# Replacements in a minibinder against a Sporomusaceae nucleotidyltransferase domain protein

The target was a nucleotidyltransferase domain protein from Sporomusaceae.

Target sequence: MAMDLLKAKDNEHVALAELKKRVQEKTAVAKVVVFGSVARGEATEDSDLDVLILTEEQISYSEETSIFDIAFFVNLEYDTNISVVVVPKEKWESPVWSLLPLHQAIAREGIAV

Starting binder: GRRFRAYKRQLRELLEELPEIIGNPYEAAQYRFFESGLRRLLADDDENDKAYERLARKQVKKLRRIVEAALAAQ

Modelled complex:
């Protein structure tokens, strides 16, 4: 897995694994990608751990809230600053998202976990 | 605890200062997650003061930065 390439703190590695596991138990996940300063190896002590979660299908508000709650409790349990962005795969690939500079940055620098 | 309640009060005050966030789809989605976490933190009356207190302190610091940046952009 590409997680071996991620230069993150020990608690962040454990938290990411737990986040992925719990989210996969709730919804069909296409991909989980770390991006931002942690992915670039430029994180500071105050940096968020930025995570993109691509879902296979559109999700309801309730499903999105459940994913957000999982991340909240993982952060509490593991003392991490995970920040999640949840996007259905079809929407992520649409022009509104795919033309954003961040989309290219994640394609270039993102680390699948 | 007493500090936890103080941090929650600060969060409520900062949320009232926050102007409407208008940005690209990524910024909106990122803020939606942050706001959801704040709502859970403000709604919960938890038994584990230390973990929640640490989280609340982190969120005050982050929200203050967001408010300052948003006001500067106006």

All structures and binding outcomes below were computed, not measured.

## R40I and L41K

In binder helix 2, Arg40 formed a salt bridge with target Asp69 and lay against Phe72 and Phe73, while binder Leu41 also touched Phe72. Predicted binding under R40I and L41K was severely impaired. No reliable pose emerged. Losing the salt bridge or putting a charge beside Phe72 could each have been responsible.

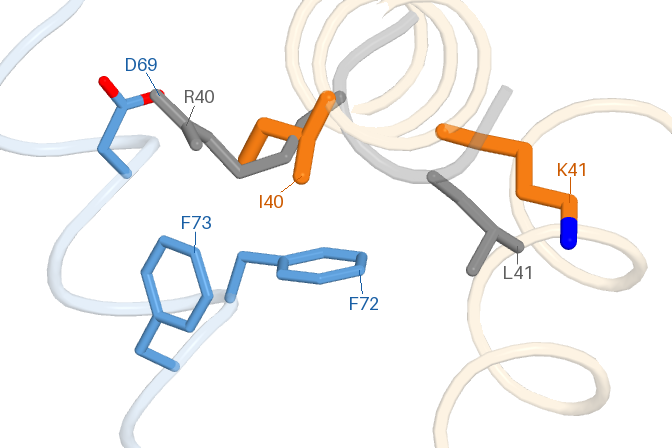
R40I and L41K near target Asp69, Phe72 and Phe73, with old side chains gray, new ones orange and target residues blue. Here and below, any dashes link polar atoms that lie close in one sampled model; the text counts only contacts that most of the models share.

## F33I and R54E

Binder Phe33 (helix 2) nestled among target Phe68, Ala71, Ile82, Ser83 and Val84, and binder Arg54 (helix 3) paired with target Asp79. The F33I/R54E variant was predicted to bind far less avidly than the incumbent, still the starting design. It could not be placed with confidence. Ring loss, repulsion from Asp79, or both may have contributed.

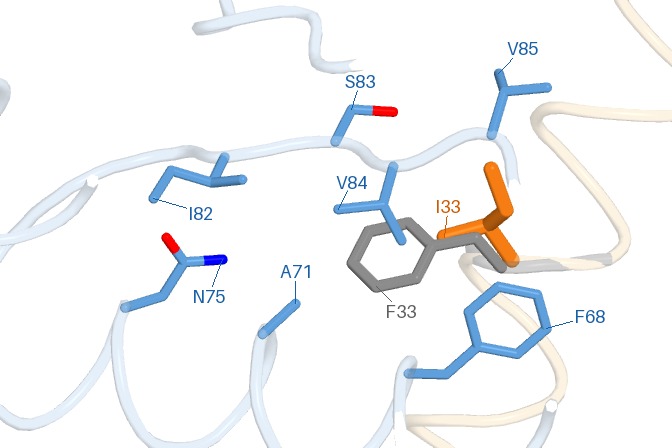
F33I among target Phe68, Ala71, Ile82, Ser83 and Val84.

## G37S

Gly37, in binder helix 2, only grazed target Phe72. The G37S variant was modelled as a stronger binder and became the incumbent. Ser37 also just brushed Phe72, but binder Phe34, Leu55 and Lys58 gained contacts with target Ser83, Asn75 and the Asp79 backbone, respectively. Replacing a flexible glycine may have steadied the helix.

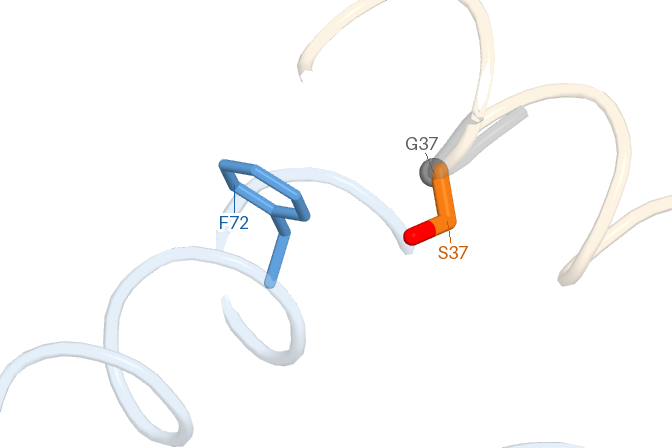
G37S beside target Phe72.

## F33I and Q59M

Binder Phe33 rested on target Phe68, Ser83 and Val84, while binder Gln59 (helix 3) skimmed target Asn75 and Asn81. With F33I and Q59M, predicted binding fell sharply. No dependable pose was found. Both F33I variants ending this way suggested a need for the aromatic ring, although neither isolated it.

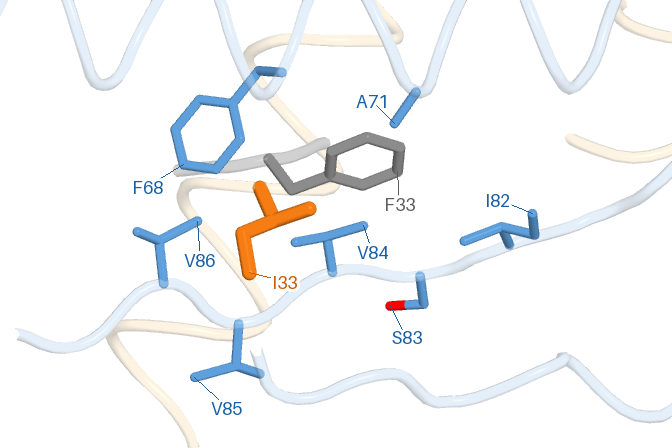
F33I near target Phe68, Ser83 and Val84.

## L41F

Binder Leu41 lay against target Phe72. Introduced into the incumbent, L41F gave a badly compromised computed affinity. Phe41 held no lasting target contact, and binder Lys58 lost its bonds to target Asp79 and Asn81. In this sequence, the bulkier ring may have shifted how the helices sat.

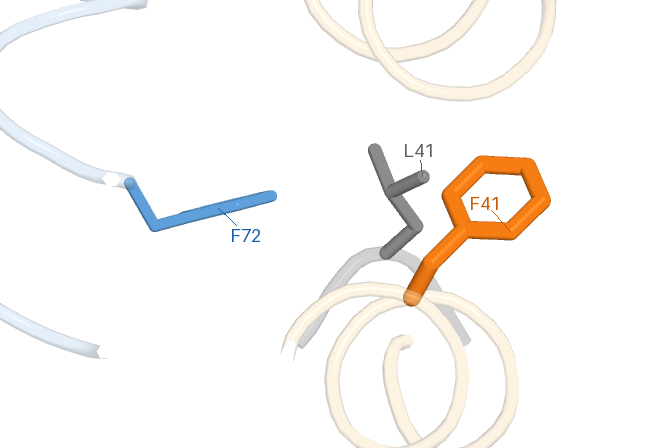
L41F near target Phe72.

## R39K and L55Y

Binder Arg39 (helix 2) scarcely reached target Tyr61, whereas binder Leu55 (helix 3) covered target Phe72, Asn75 and Leu76. Modelled binding under R39K and L55Y was impaired. Lys39 had no stable partner. Tyr55 kept the leucine's contacts and hydrogen-bonded to Asn75, but binder Phe34 left target Ser83, among other shifts. Accommodating tyrosine may have cost more than it gained, though R39K could have contributed.

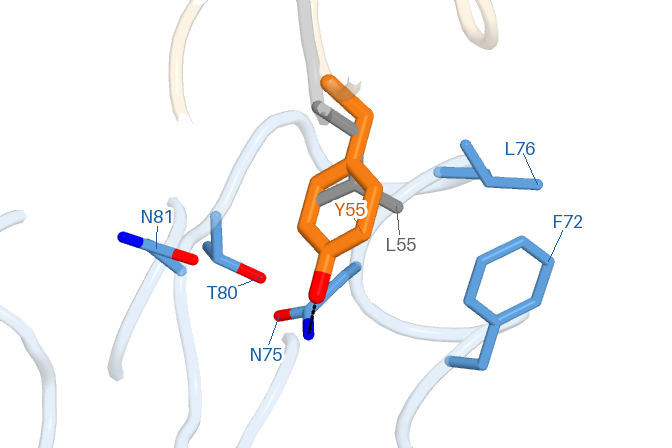
L55Y against target Phe72, Asn75 and Leu76.

## Q10R

Gln10, in binder helix 1, had no persistent target contact. The Q10R variant was expected to bind much less avidly than the incumbent. Arg10 made none either, yet binder Lys58 and Lys62 lost hydrogen bonds to the target. Local contacts did not explain this distant effect.

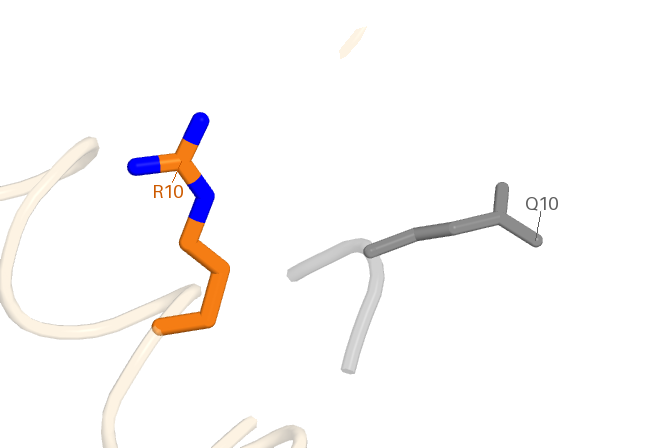
Q10R, with the old binder laid onto the new pose and no target residue close enough to draw.

## D44H

Asp44 sat in a binder loop without engaging the target. The D44H variant was about level with the incumbent in predicted binding and was not kept. His44 also stayed unengaged, and packing gains and losses elsewhere apparently balanced.

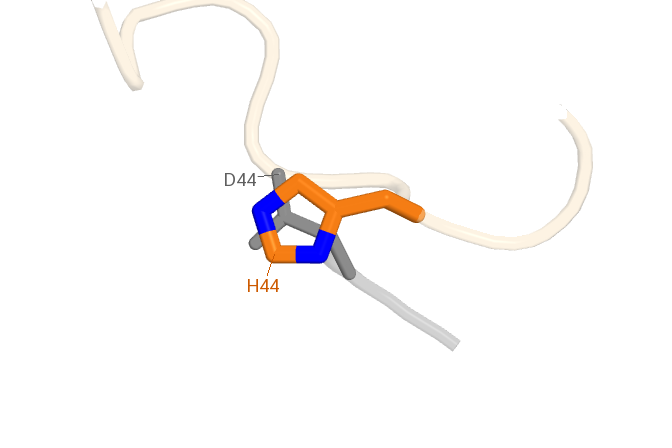
D44H, with no target residue close enough to draw.

## S37A

Binder Ser37 lightly touched target Phe72. With S37A, computed binding dropped steeply. Ala37 touched Phe72 just as lightly, but binder Lys58 lost its bonds to target Asp79 and Asn81. Alanine favors helices, so helix stability alone could not explain why serine beat both alternatives. Its hydroxyl probably mattered, though no target contact showed how.

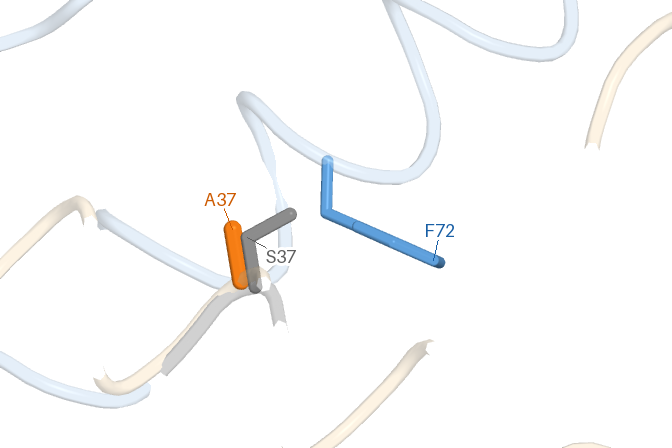
S37A beside target Phe72.

## S37G and K58R

Binder Ser37 bordered target Phe72, and binder Lys58 (helix 3) bonded to target Asn81 and to both the side chain and backbone of Asp79. Together, S37G and K58R gave a greatly reduced predicted affinity. Gly37 still grazed Phe72, while Arg58 engaged Asn81 but not Asp79. Losing Asp79 plausibly compounded the return to glycine.

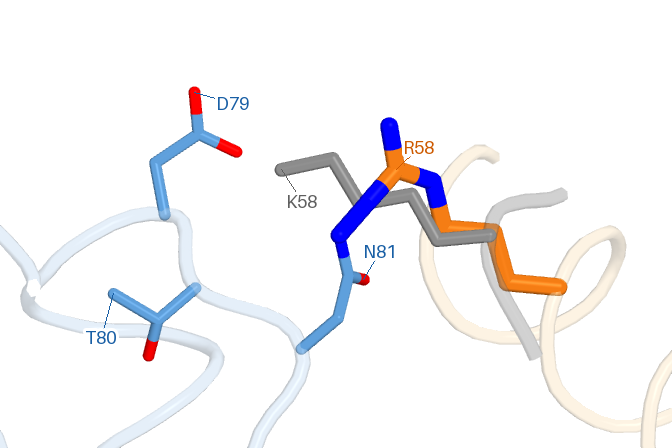
K58R near target Asp79, Thr80 and Asn81.

## R32W

Arg32, in binder helix 2, lay along target Glu64 and Phe68 and formed a salt bridge with the glutamate. Predicted binding under R32W was heavily impaired. Trp32 contacted target Tyr61 and Phe68 and hydrogen-bonded to Glu64. A bulky neutral ring was probably a poor substitute for the charge pair.

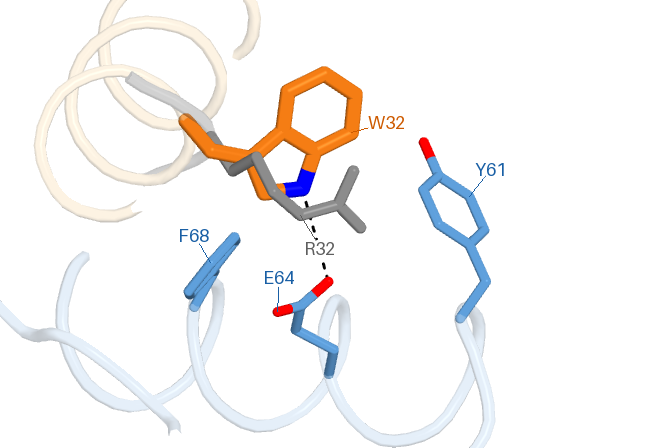
R32W among target Tyr61, Glu64 and Phe68.

## A29P

Ala29, in binder helix 2, just reached target Val85. The A29P variant was predicted to bind far less avidly than the incumbent. Pro29 met target Trp97, while binder Pro25 lost Trp97 and Leu100, and binder Tyr26 lost target Phe35. Proline lacks the amide hydrogen used in helical bonding and may have distorted the start of the helix.

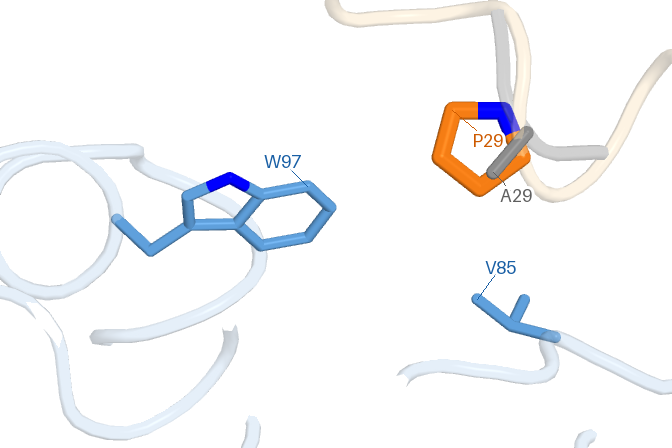
A29P near target Val85 and Trp97.

## K58H

Binder Lys58 held the target loop at Asp79 and Asn81. The K58H variant was modelled as a much weaker binder than the incumbent. His58 still touched Asn81 and hydrogen-bonded to target Asp48, but missed Asp79, as arginine had. That site seemed to need lysine's particular combination of charge and shape.

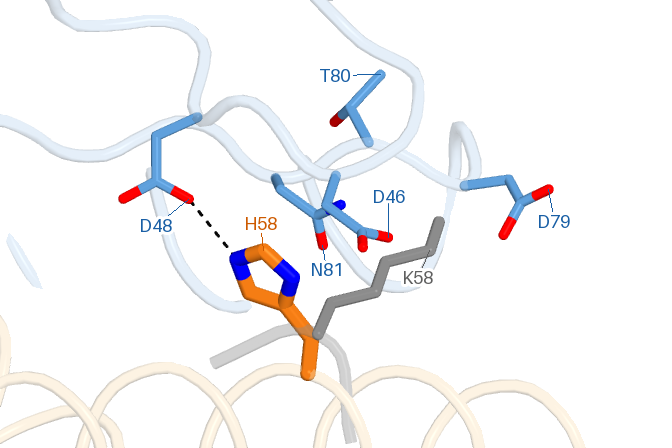
K58H near target Asp48, Asp79 and Asn81.

## L41F and L42E

In binder helix 2, Leu41 touched target Phe72, and Leu42 had no regular target partner. With L41F and L42E, predicted binding went up, and this variant became the incumbent. Binder Phe41 and Ser37 both packed against Phe72, while Glu42 stayed off the target. Since L41F alone had fared badly, L42E made the difference, perhaps by letting the ring settle. L42E was never tried alone.

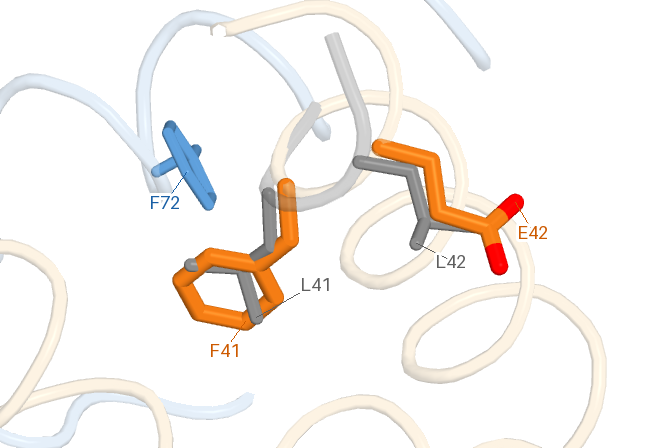
L41F and L42E near target Phe72.

## F34Y

Phe34, in binder helix 2, made glancing contact with target Ser83. Introduced into the new incumbent, F34Y gave a severely compromised computed affinity. Tyr34 pressed against Ser83 and hydrogen-bonded to target Asp48, but binder Lys58 and Lys62 lost salt bridges to target Asp79 and Asp50, respectively. The new bond may have drawn the binder into a poorer position.

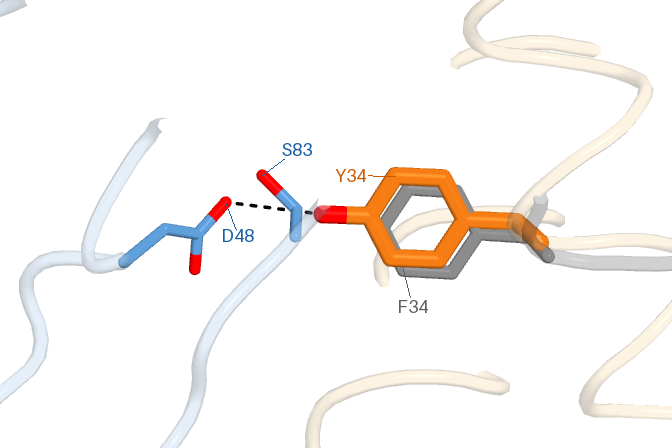
F34Y near target Asp48 and Ser83.

## A6L and F34Y

Binder Ala6 (helix 1) had no sustained target contact, and binder Phe34 skimmed target Ser83. Predicted binding under A6L and F34Y was roughly preserved, and the incumbent stayed. Leu6 remained off the target, and Tyr34 only brushed Ser83, with no bond to target Asp48. Tyrosine's cost therefore seemed to depend on the pose.

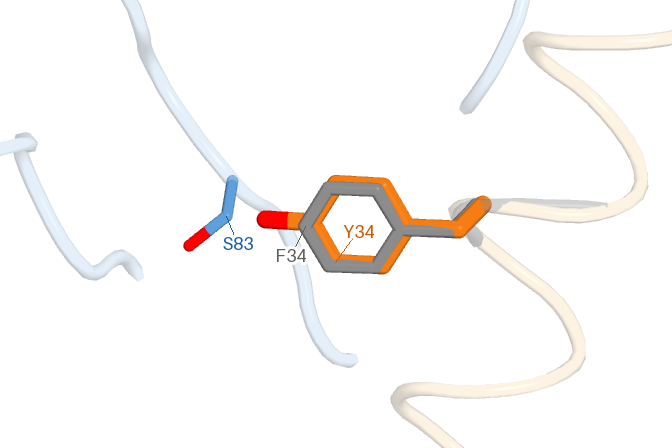
F34Y beside target Ser83.

## F34Y and A70V

Binder Phe34 bordered target Ser83, while binder Ala70 (helix 3) lacked a target partner. The F34Y/A70V variant was expected to bind about as well as the incumbent and was not kept. Val70 found no partner, and Tyr34 again merely grazed Ser83. The contacts did not explain why either remote replacement offset F34Y.

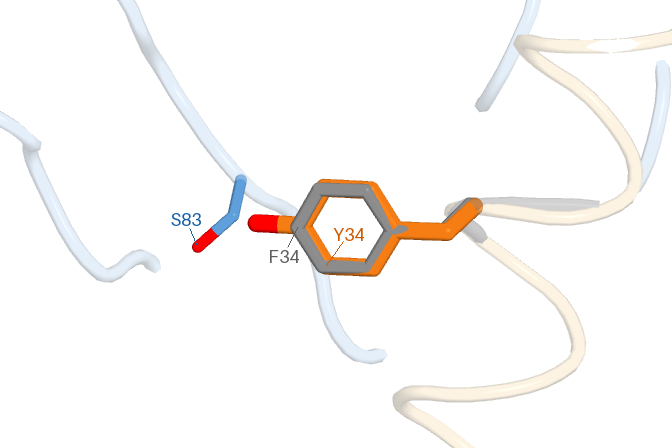
F34Y next to target Ser83.

## D45E and K50E

Neither binder Asp45 (loop) nor Lys50 (helix 3) consistently touched the target. The D45E/K50E variant was essentially no different in modelled binding, so the incumbent remained. Neither glutamate engaged the target, which probably explained why even a charge reversal was tolerated.

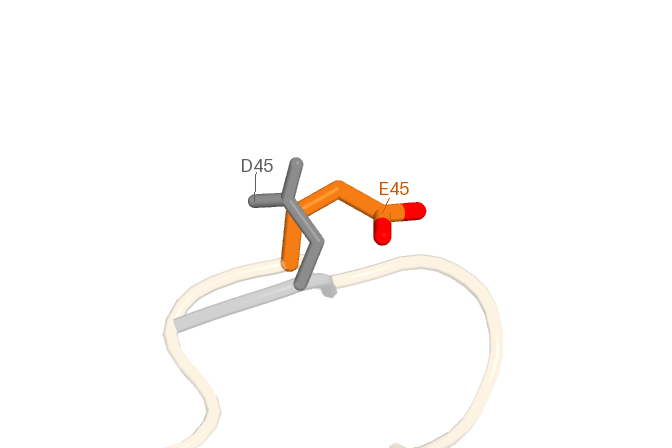
D45E, with no target residue close enough to draw.

## Final design and what the predictions favored

The best design carried G37S, L41F and L42E. Its interface was confidently modelled, and its predicted binding was far better than that of the start.

Final binder: GRRFRAYKRQLRELLEELPEIIGNPYEAAQYRFFESSLRRFEADDDENDKAYERLARKQVKKLRRIVEAALAAQ

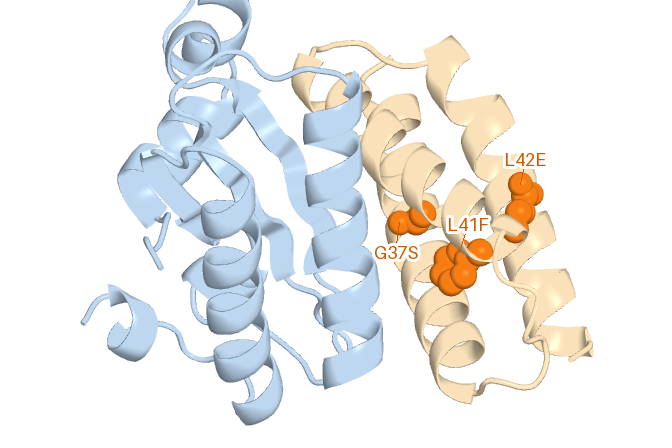
The final complex, with the target pale blue, the binder pale orange and side chains that differ from the start as orange spheres.

The predictions favored a largely hydrophobic center, with binder Phe33 against target Phe68, Ser83 and Val84, and binder Arg40, Phe41, Tyr52 and Leu55 around target Phe72. Beside that ring, serine at binder position 37 outperformed glycine and alanine, and Phe41 was favored only alongside Glu42. Binder Pro25 and Tyr26 covered another nonpolar patch around target Trp97.

Around this center, the models favored positive side chains facing target acids: Arg32 with Glu64, Arg54 and Lys58 with Asp79, Lys61 with Asp46, Lys62 with Asp48 and Asp50, and Arg65 with Asp48. Several of the worst variants lost bonds between Lys58 and Asp79.

In the binder, the predictions argued against Pro29, Trp32, His58 and the unexplained Arg10, and less directly against Ile33. Tyr34 was at best neutral, and a new hydrogen bond was generally a poor trade for an existing salt bridge.